# Side-chain substitutions in a minibinder against a Flavobacteriales response regulator

The target is a response regulator from Flavobacteriales, possibly a single domain of that protein.

Target sequence: MEPIIAILISDEEETTQLLKSFAEDNLMIINMVGTESDVDKSMTLINSHKPQLVFIDISKRNESLIDLINELDFNRPKVIFISSDQSYAVKAFRLNVIDFLLKPLNFNDVLISVYKAIKRIEMEDCFQEKRVNDINILSSKHHNNGYMAVSSIDKIELINMDHIIYCKAEGKYTEFFLDKEKKILSSKNLGEYSTILDPNYFFRIHHSYVINIRQIINISKKDGYTCKLTNGVILPIAKRRQEEFTKFIKL

Starting sequence of the 68-residue minibinder: MSSPSRRLRRRLRRLLRRYRHQFRRSENPAKAERIIETIRAAAEYARDDSEFIQFLIMAIEMRIERNS

Folding the sequences together gives this model.
């Protein structure tokens, strides 16, 4: 299990020290990457770290943070309210935040709230993966293969396959290189995309590369078998793939 | 006889005793006791939530393994 990335927004030192101590005790569950108190600095911190969870020591001065967080795209963090004023519990419920923690805090209530956040994050990740898979299944099964859905770290992107120049394996991830110098990093590995990409136009030339044959400028046999793509990139064609590649592009 | 959460709570209690024994002479025994009490209190609050108790079991098992 990877620890969830969290930020704390509070102007109270007692609250800050308690949650830092909790995070230090629970490094395998939660990684507290920053603390802030000012609304503008808090949004800078959130946008910089893209946390999965934000604790807000809520008051009249920072109520606007909720609206700002809710305006974020697919990557918005889950929120837990902290207050000495129990009337904020009704507001927490209306705003559909994960939980409300009444001061004085204790570690077990924090642990329960973090667990609720982890469960919500896991449920939503499973749902997003199912939606992306359903869209891509429909796209590949119907002759309208112009678009596909790609799940990145912070959003679902709908991309036009004709604009893909090539895909590169990046560890367990896939990097899509599109026209106009656009790049997308996907959370799925290259092999998973081989079933989604249109097999009439996409060919795996190398264990690390899948190319769109419509984007080939030339193929060179000098110094090994290579292809040059429309973005100027030159990629090697693996020896074991060369015969099959020649058949694939020979129409 | 017993509910799944009750069986899991018994397993959790055994793991907490094992963790306490592992760190009886550590340089920071107060931290170990704080972690144990945090998990015990959370388990009691949500005693009938088997999935949560299993989460707590995983959390303490990871601590035991990390220090083995």
């Amino acid at each position: 299990m990877e620890p969830i990335i969290a930020i704390l927004i509070s102007d109270e030192e007692e609250t800050t020290q308690l949650l830092k101590s909790f995070a230090e005790d629970n490094l395998m569950i939660i990684n507290m990457v920053g603390t802030e108190s000012d609304v503008d600095k808090s949004m800078t911190l959130i946008n910089s770290h893209k946390p999965q969870l934000v604790f807000i020591d809520i008051s009249k001065r920072n109520e606007s943070l909720i609206d700002l967080i809710n305006e974020l795209d697919f990557n918005r963090p889950k929120v837990i309210f902290i207050s000495s004023d129990q009337s904020y519990a009704v507001k927490a419920f209306r705003l559909n935040v994960i939980d409300f923690l009444l001061k004085p805090l204790n570690f077990n209530d924090v642990l329960i709230s973090v667990y609720k956040a982890i469960k919500r994050i896991e449920m939503e990740d499973c749902f997003q993966e199912k939606r992306v898979n359903d869209i891509n299944i429909l796209s590949s099964k119907h002759h309208n293969n112009g678009y596909m859905a790609v799940s990145s770290i912070d959003k679902i992107e709908l991309i036009n396959m004709d604009h893909i120049i090539y895909c590169k394996a990046e560890g367990k991830y896939t990097e899509f290189f599109l026209d106009k110098e656009k790049k997308i990093l996907s959370s799925k590995n290259l092999g998973e995309y081989s079933t989604i990409l249109d097999p009439n136009y996409f060919f795996r030339i190398h264990h690390s590369y899948v190319i769109n044959i419509r984007q080939i400028i030339n193929i060179s046999k000098k110094d090994g078998y290579t292809c040059k793509l429309t973005n100027g990139v030159i990629l090697p064609i693996a020896k074991r793939r060369q015969e099959e590649f020649t058949k694939f592009i020979k129409l | 006889m017993s509910s799944p959460s009750r069986r899991l709570r018994r397993r959790l209690r055994r793991l907490l005793r094992r963790y306490r024994h592992q760190f009886r002479r550590s340089e920071n025994p107060a931290k170990a006791e704080r972690i144990i009490e945090t998990i015990r209190a959370a388990a009691e609050y949500a005693r009938d939530d088997s999935e949560f108790i299993q989460f707590l079991i995983m959390a303490i098992e990871m601590r035991i393994e990390r220090n083995s």

The site on the target combines a helical face, running from F107 to K119, with the neighbouring stretch from E24 to I29 and the N-terminal M1. The binder meets it with helices 2 and 3. Each variant is built on the current lead, initially the starting design, and compared with it. All structures and binding effects described here are computed and would need confirmation by experiment.

(1) E51->D shortens a helix 3 glutamate that forms a salt bridge with target K119. Following this substitution, the binder is predicted to bind about as strongly as before. D51 only grazes target Y115, and binder F55 loses its contact with target M1. The salt bridge disappears at no evident cost, suggesting that it contributes little. The starting design remains the current lead.

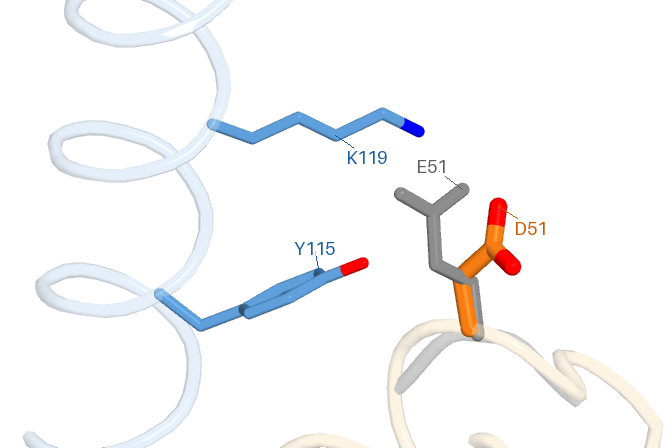
E51->D beside target Y115 and K119, with the old side chain in gray, the new one in orange and target residues in blue. The close-ups each come from a single predicted structure, whose polar contacts are dashed; only those that persist from model to model count as bonds in the text.

(2) A59->L + R63->H alters helix 3, where A59 scarcely reaches target M28 and I29, while R63 lies against M28 and hydrogen-bonds to target N26 and the D25 backbone. The binder bearing this pair is predicted to stick far better than the current lead. L59 nestles against target M28, I29 and L111. H63 keeps the N26 and M28 contacts but not the backbone bond, and binder F55 leaves target M1. Leucine plausibly fills a hydrophobic space that alanine leaves open, although neither substitution is tested alone. Both are carried forward.

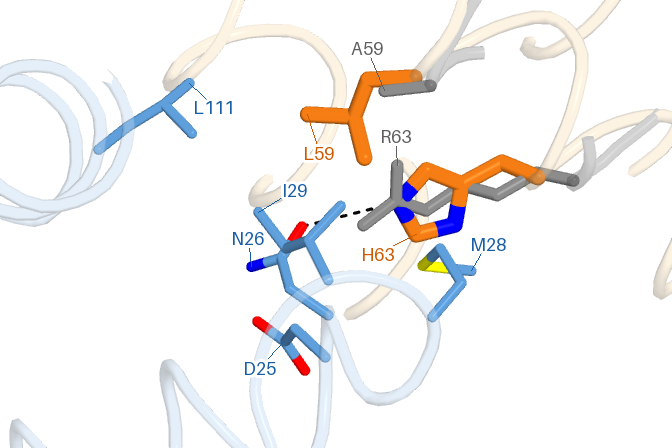
A59->L + R63->H with target D25, N26, M28, I29 and L111.

(3) S68->Q changes the binder's last residue, which has no lasting contact with the target. In this variant, the binder's computed hold is essentially unchanged. The glutamine likewise finds no partner, and the current lead keeps its serine.

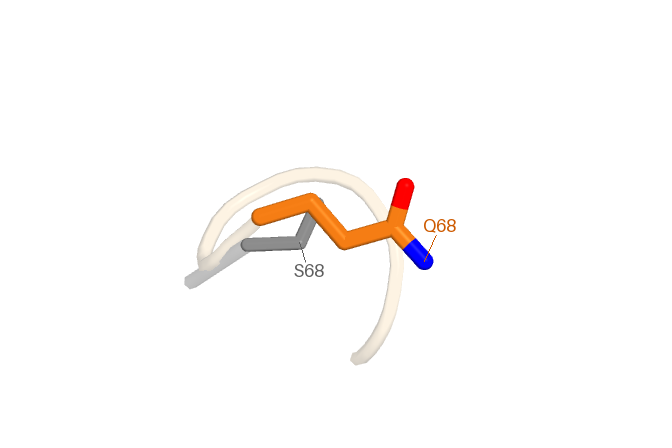
S68->Q, with no target residue near enough to be drawn.

(4) F55->L replaces a helix 3 ring that rests on target I29, Y115 and I118. With leucine here, the modelled association deteriorates sharply. The binder cannot be placed reliably, so no new contacts can be assigned. Since leucine is also hydrophobic, the size or flat shape of the ring probably matters. F55 is retained.

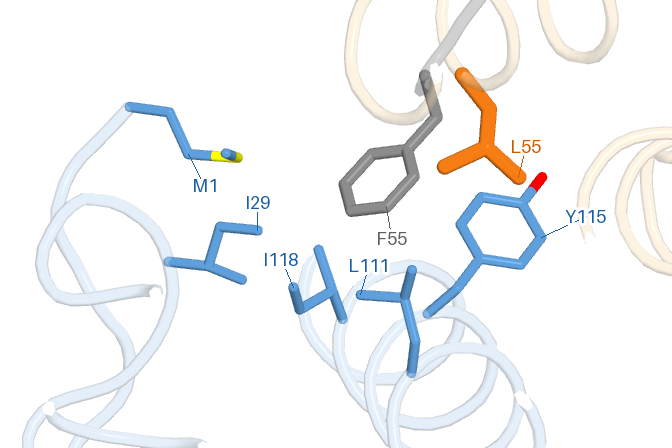
F55->L among target M1, I29, L111, Y115 and I118.

(5) R34->K + L59->Y involves both contacting helices. R34 in helix 2 forms a salt bridge with target D25 and leans on F107, while L59 touches target M28, I29 and L111. With this pair, the predicted complex seems much more loosely bound. K34 keeps only F107, and target D25 pairs with binder K31 instead while losing contact with binder I35. Y59 keeps I29 and L111 but trades M28 for packing and a hydrogen bond with target N26. New contacts from binder Y45 to target K116 and from binder F55 to target L111 do not compensate. Tyrosine may be too bulky or polar for this space, or the loss of the arginine may be responsible. Neither substitution is kept.

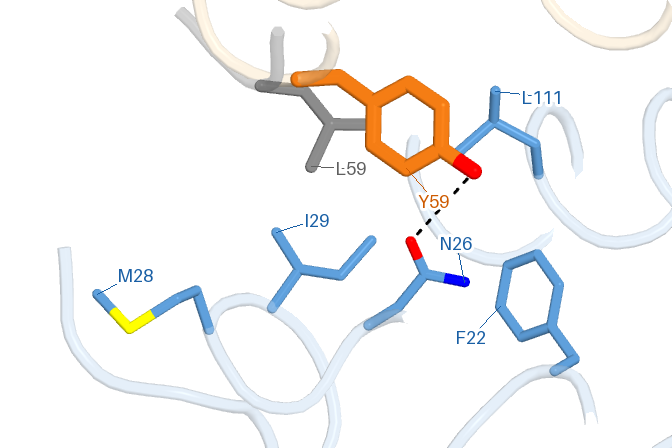
L59->Y with target F22, N26, M28, I29 and L111.

(6) F52->E + R66->V exchanges two helix 3 residues, a ring lying on target I112 and Y115 and an arginine that brushes target L27 and M28. Following these substitutions, the binder is expected to bind more weakly. E52 retains Y115 but loses I112, and V66 only skims M28. A charge in place of a ring on this hydrophobic surface is the likelier cause, though it is not isolated. The current lead stands.

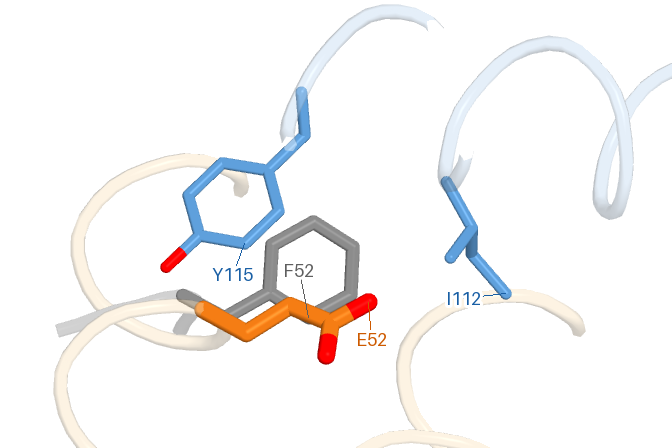
F52->E beside target I112 and Y115.

(7) E51->D + F52->S changes both the partner of target K119 and the ring over target I112 and Y115. The binder bearing them is predicted to stick less well than the current lead. D51 loses the salt bridge and hardly reaches Y115, while S52 touches Y115 alone. Because E51->D by itself is neutral in the starting design, the loss of the ring and its I112 contact is the probable cause, in agreement with variant 6. The pair is set aside.

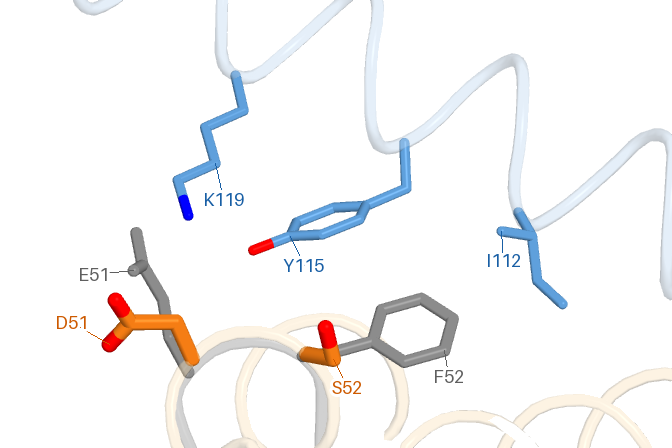
E51->D + F52->S with target I112, Y115 and K119.

(8) L56->R + M62->I replaces helix 3 residues that sit against target L111 and M28, respectively. In this variant, the binder's computed hold is far weaker, and no dependable bound arrangement emerges. Burying a long, charged arginine against L111 would be costly, but there are no contacts to confirm this, and the branched isoleucine may also contribute. The current lead is unchanged.

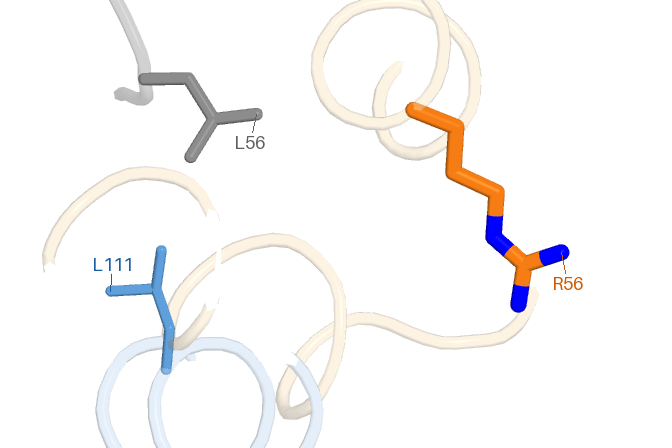
L56->R near target L111, with the variant superimposed on the earlier design's pose.

(9) A46->M lengthens a residue in the loop after helix 2 that has no consistent contact with the target. With methionine here, the modelled association seems to improve. M46 reaches target I112, which binder A42, Y45 and F52 already touch. Its flexible, nonpolar side chain probably buries this isoleucine more completely. The variant becomes the current lead.

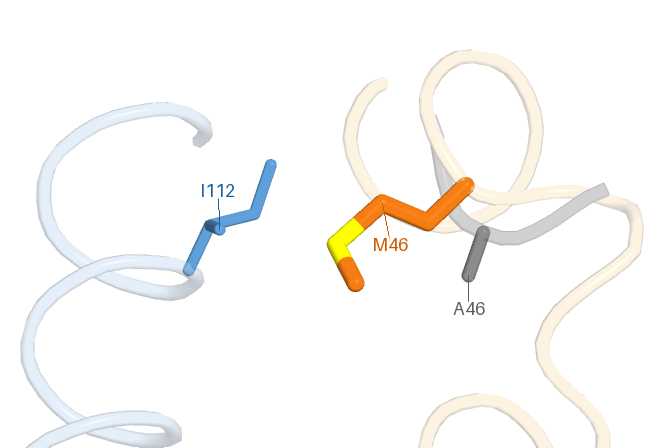
A46->M beside target I112.

(10) Y45->K + M58->R puts positive charges in place of a helix 2 tyrosine on target I112 and a helix 3 methionine on target M1. With both, the predicted complex seems more tightly bound. K45 still lies along I112 and adds a salt bridge to target D109. R58 only grazes M1, which binder F55 now touches again, and binder H63 loses its hydrogen bond to target N26. Lysine plausibly suits position 45 because its hydrocarbon stem covers the isoleucine while its amine meets the acid, but the share of each substitution is unknown. Both enter the current lead.

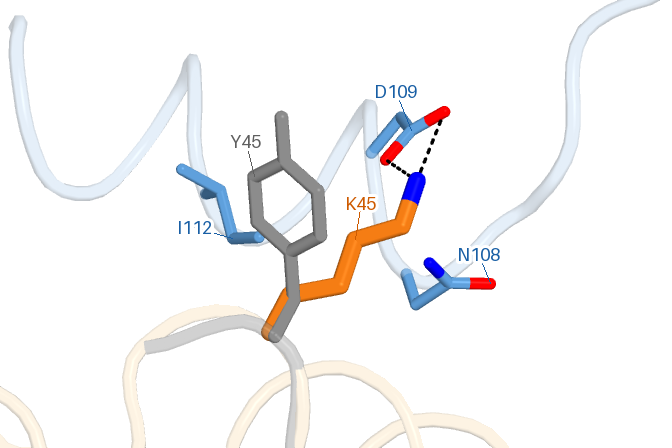
Y45->K with target N108, D109 and I112.

(11) A41->L + E51->D enlarges a helix 2 alanine next to target N108 and shortens the glutamate that lies against target K119 and pairs with its charge. Following these substitutions, the binder is predicted to bind about as strongly as before. L41 still touches only N108, and D51 gives up K119 for a glancing contact with target Y115. Neither change appears important, and neither is adopted.

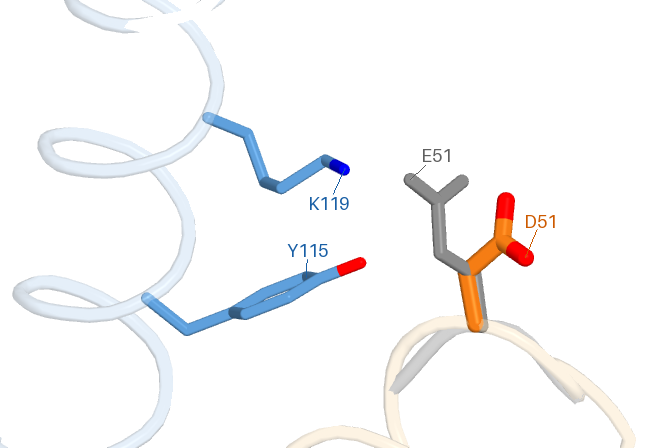
E51->D near target Y115 and K119.

(12) E51->D is now made alone in the current lead, again at the residue paired with target K119. The binder bearing it is expected to stick about as well as that lead. D51 once more loses K119 and just brushes target Y115, supporting the inference that this salt bridge is dispensable, perhaps because water competes for both charges. E51 stays.

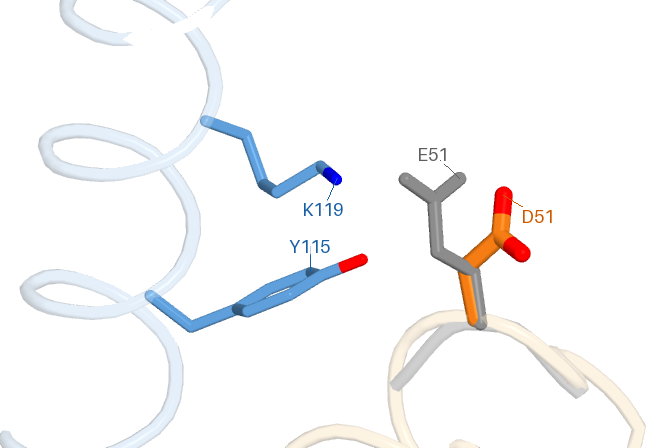
E51->D shown with target Y115 and K119.

(13) A42->L + F55->T changes a helix 2 alanine set against target N108 and I112, together with the ring contacting target M1, I29, Y115 and I118. In this variant, the binder's predicted hold is much weaker, and its position on the target is too uncertain to describe. Given variant 4, removal of the ring could be explanation enough, although leucine might also crowd position 42. The pair is not carried forward.

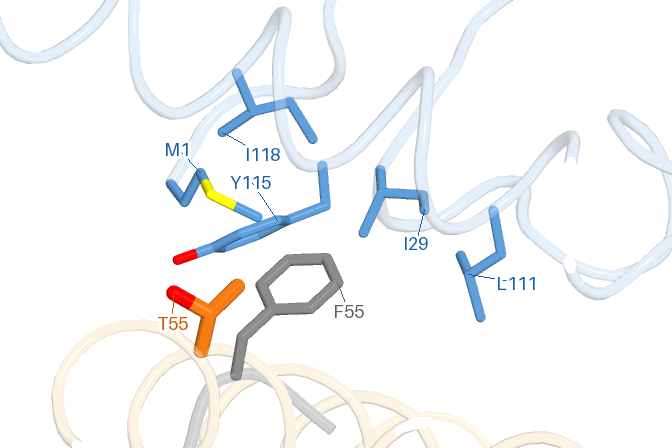
F55->T among target M1, I29, L111, Y115 and I118.

(14) I39->V + N67->A trims a helix 2 residue in marginal contact with target L111 and a helix 3 residue with no persistent target partner. With these substitutions, the modelled association seems to hold. V39 remains at the fringe of L111 and A67 stays unengaged, which probably explains the lack of effect. The current lead is retained.

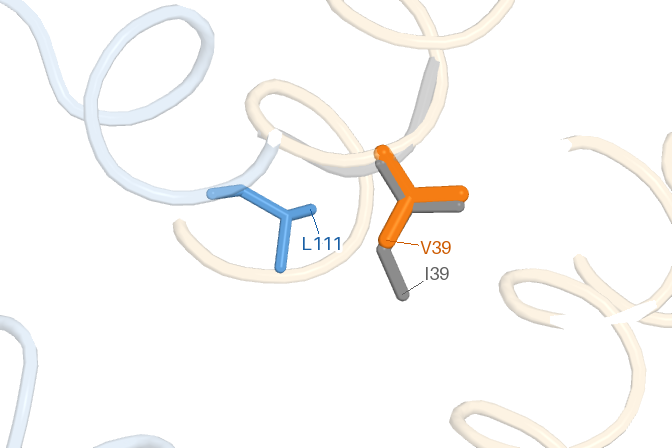
I39->V beside target L111.

(15) A41->L, on its own, enlarges the alanine touching target N108. With it, the computed complex seems about as tightly bound. Leucine meets the same asparagine and nothing further, so its extra hydrophobic surface apparently goes unused. It is not adopted.

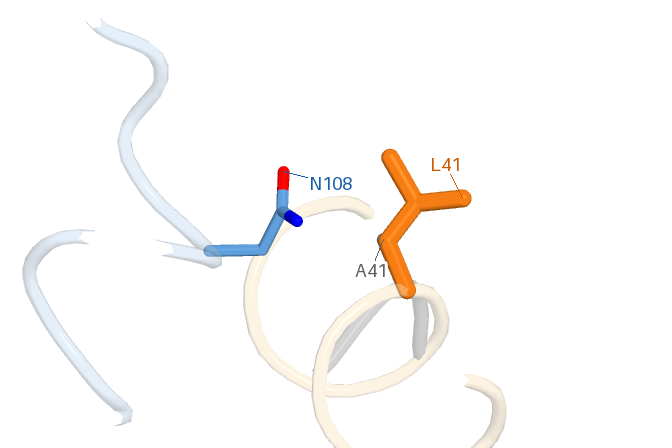
A41->L beside target N108.

(16) A41->R gives that same neighbour of target N108 a long, charged side chain. Following this substitution, the binder is predicted to bind much as before. R41 rests on N108 without forming a salt bridge. The similar behaviour of alanine, leucine and arginine suggests a roomy position at the rim of the interface. The current lead keeps A41.

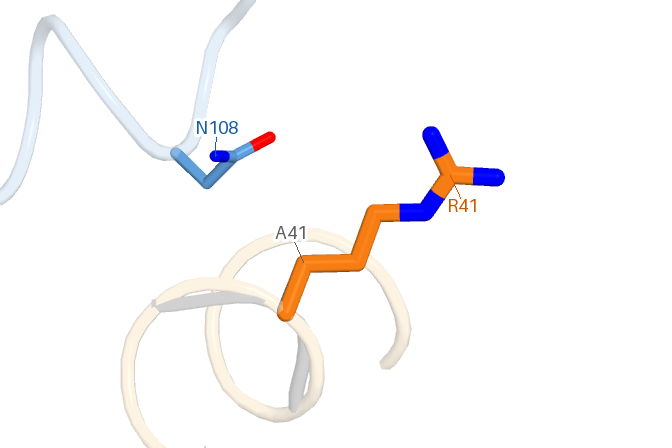
A41->R beside target N108.

(17) R40->S removes a helix 2 charge that has no sustained contact with the target. In this variant, the binder's expected hold is about the same. S40 also stays clear of the target, and a backbone hydrogen bond appearing between binder F52 and target Y115 brings no evident benefit. The substitution is not kept.

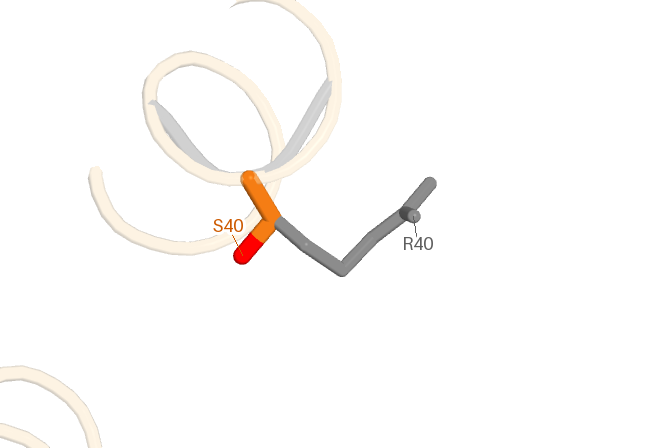
R40->S, with no target residue close enough to show.

The best design overall is variant 10, which carries A46->M + Y45->K + M58->R + A59->L + R63->H. It is predicted to bind far better than the starting design, and its interface is modelled with confidence.

Final sequence: MSSPSRRLRRRLRRLLRRYRHQFRRSENPAKAERIIETIRAAAEKMRDDSEFIQFLIRLIEMHIERNS

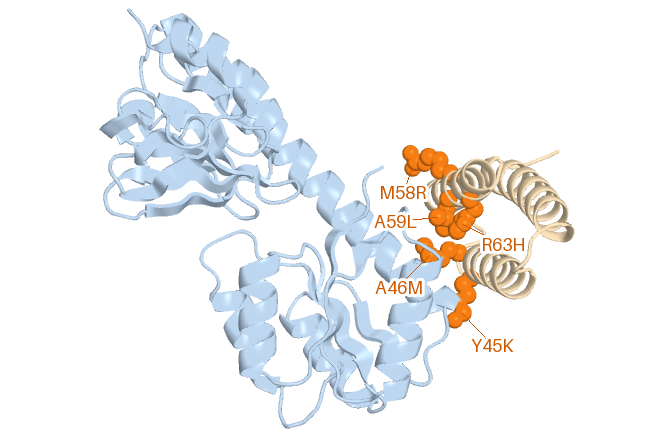
The whole final complex, with the target in pale blue, the binder in pale orange and side chains that differ from the start as orange spheres.

Against this target, the predictions favor a closely fitted hydrophobic face on binder helix 3. They prefer phenylalanine at 55, against target I29, Y115 and I118, and probably also at 52, over target I112 and Y115. Leucines at 56 and 59 appear to suit the surface around target L111, though that evidence comes from paired substitutions. Near target I112, they favor a long nonpolar residue such as methionine at binder position 46, and plausibly a lysine at 45 that also reaches target D109. Binder R58 and H63 accompany predicted gains, but their own contributions are unresolved.

The predictions argue against shrinking binder F55 and, less directly, against a small polar or acidic residue at 52, arginine at 56, or tyrosine at 59 combined with lysine at 34. They are largely indifferent to the salt bridge from binder E51 and to the substitutions tried at binder positions 39, 40, 41, 67 and 68.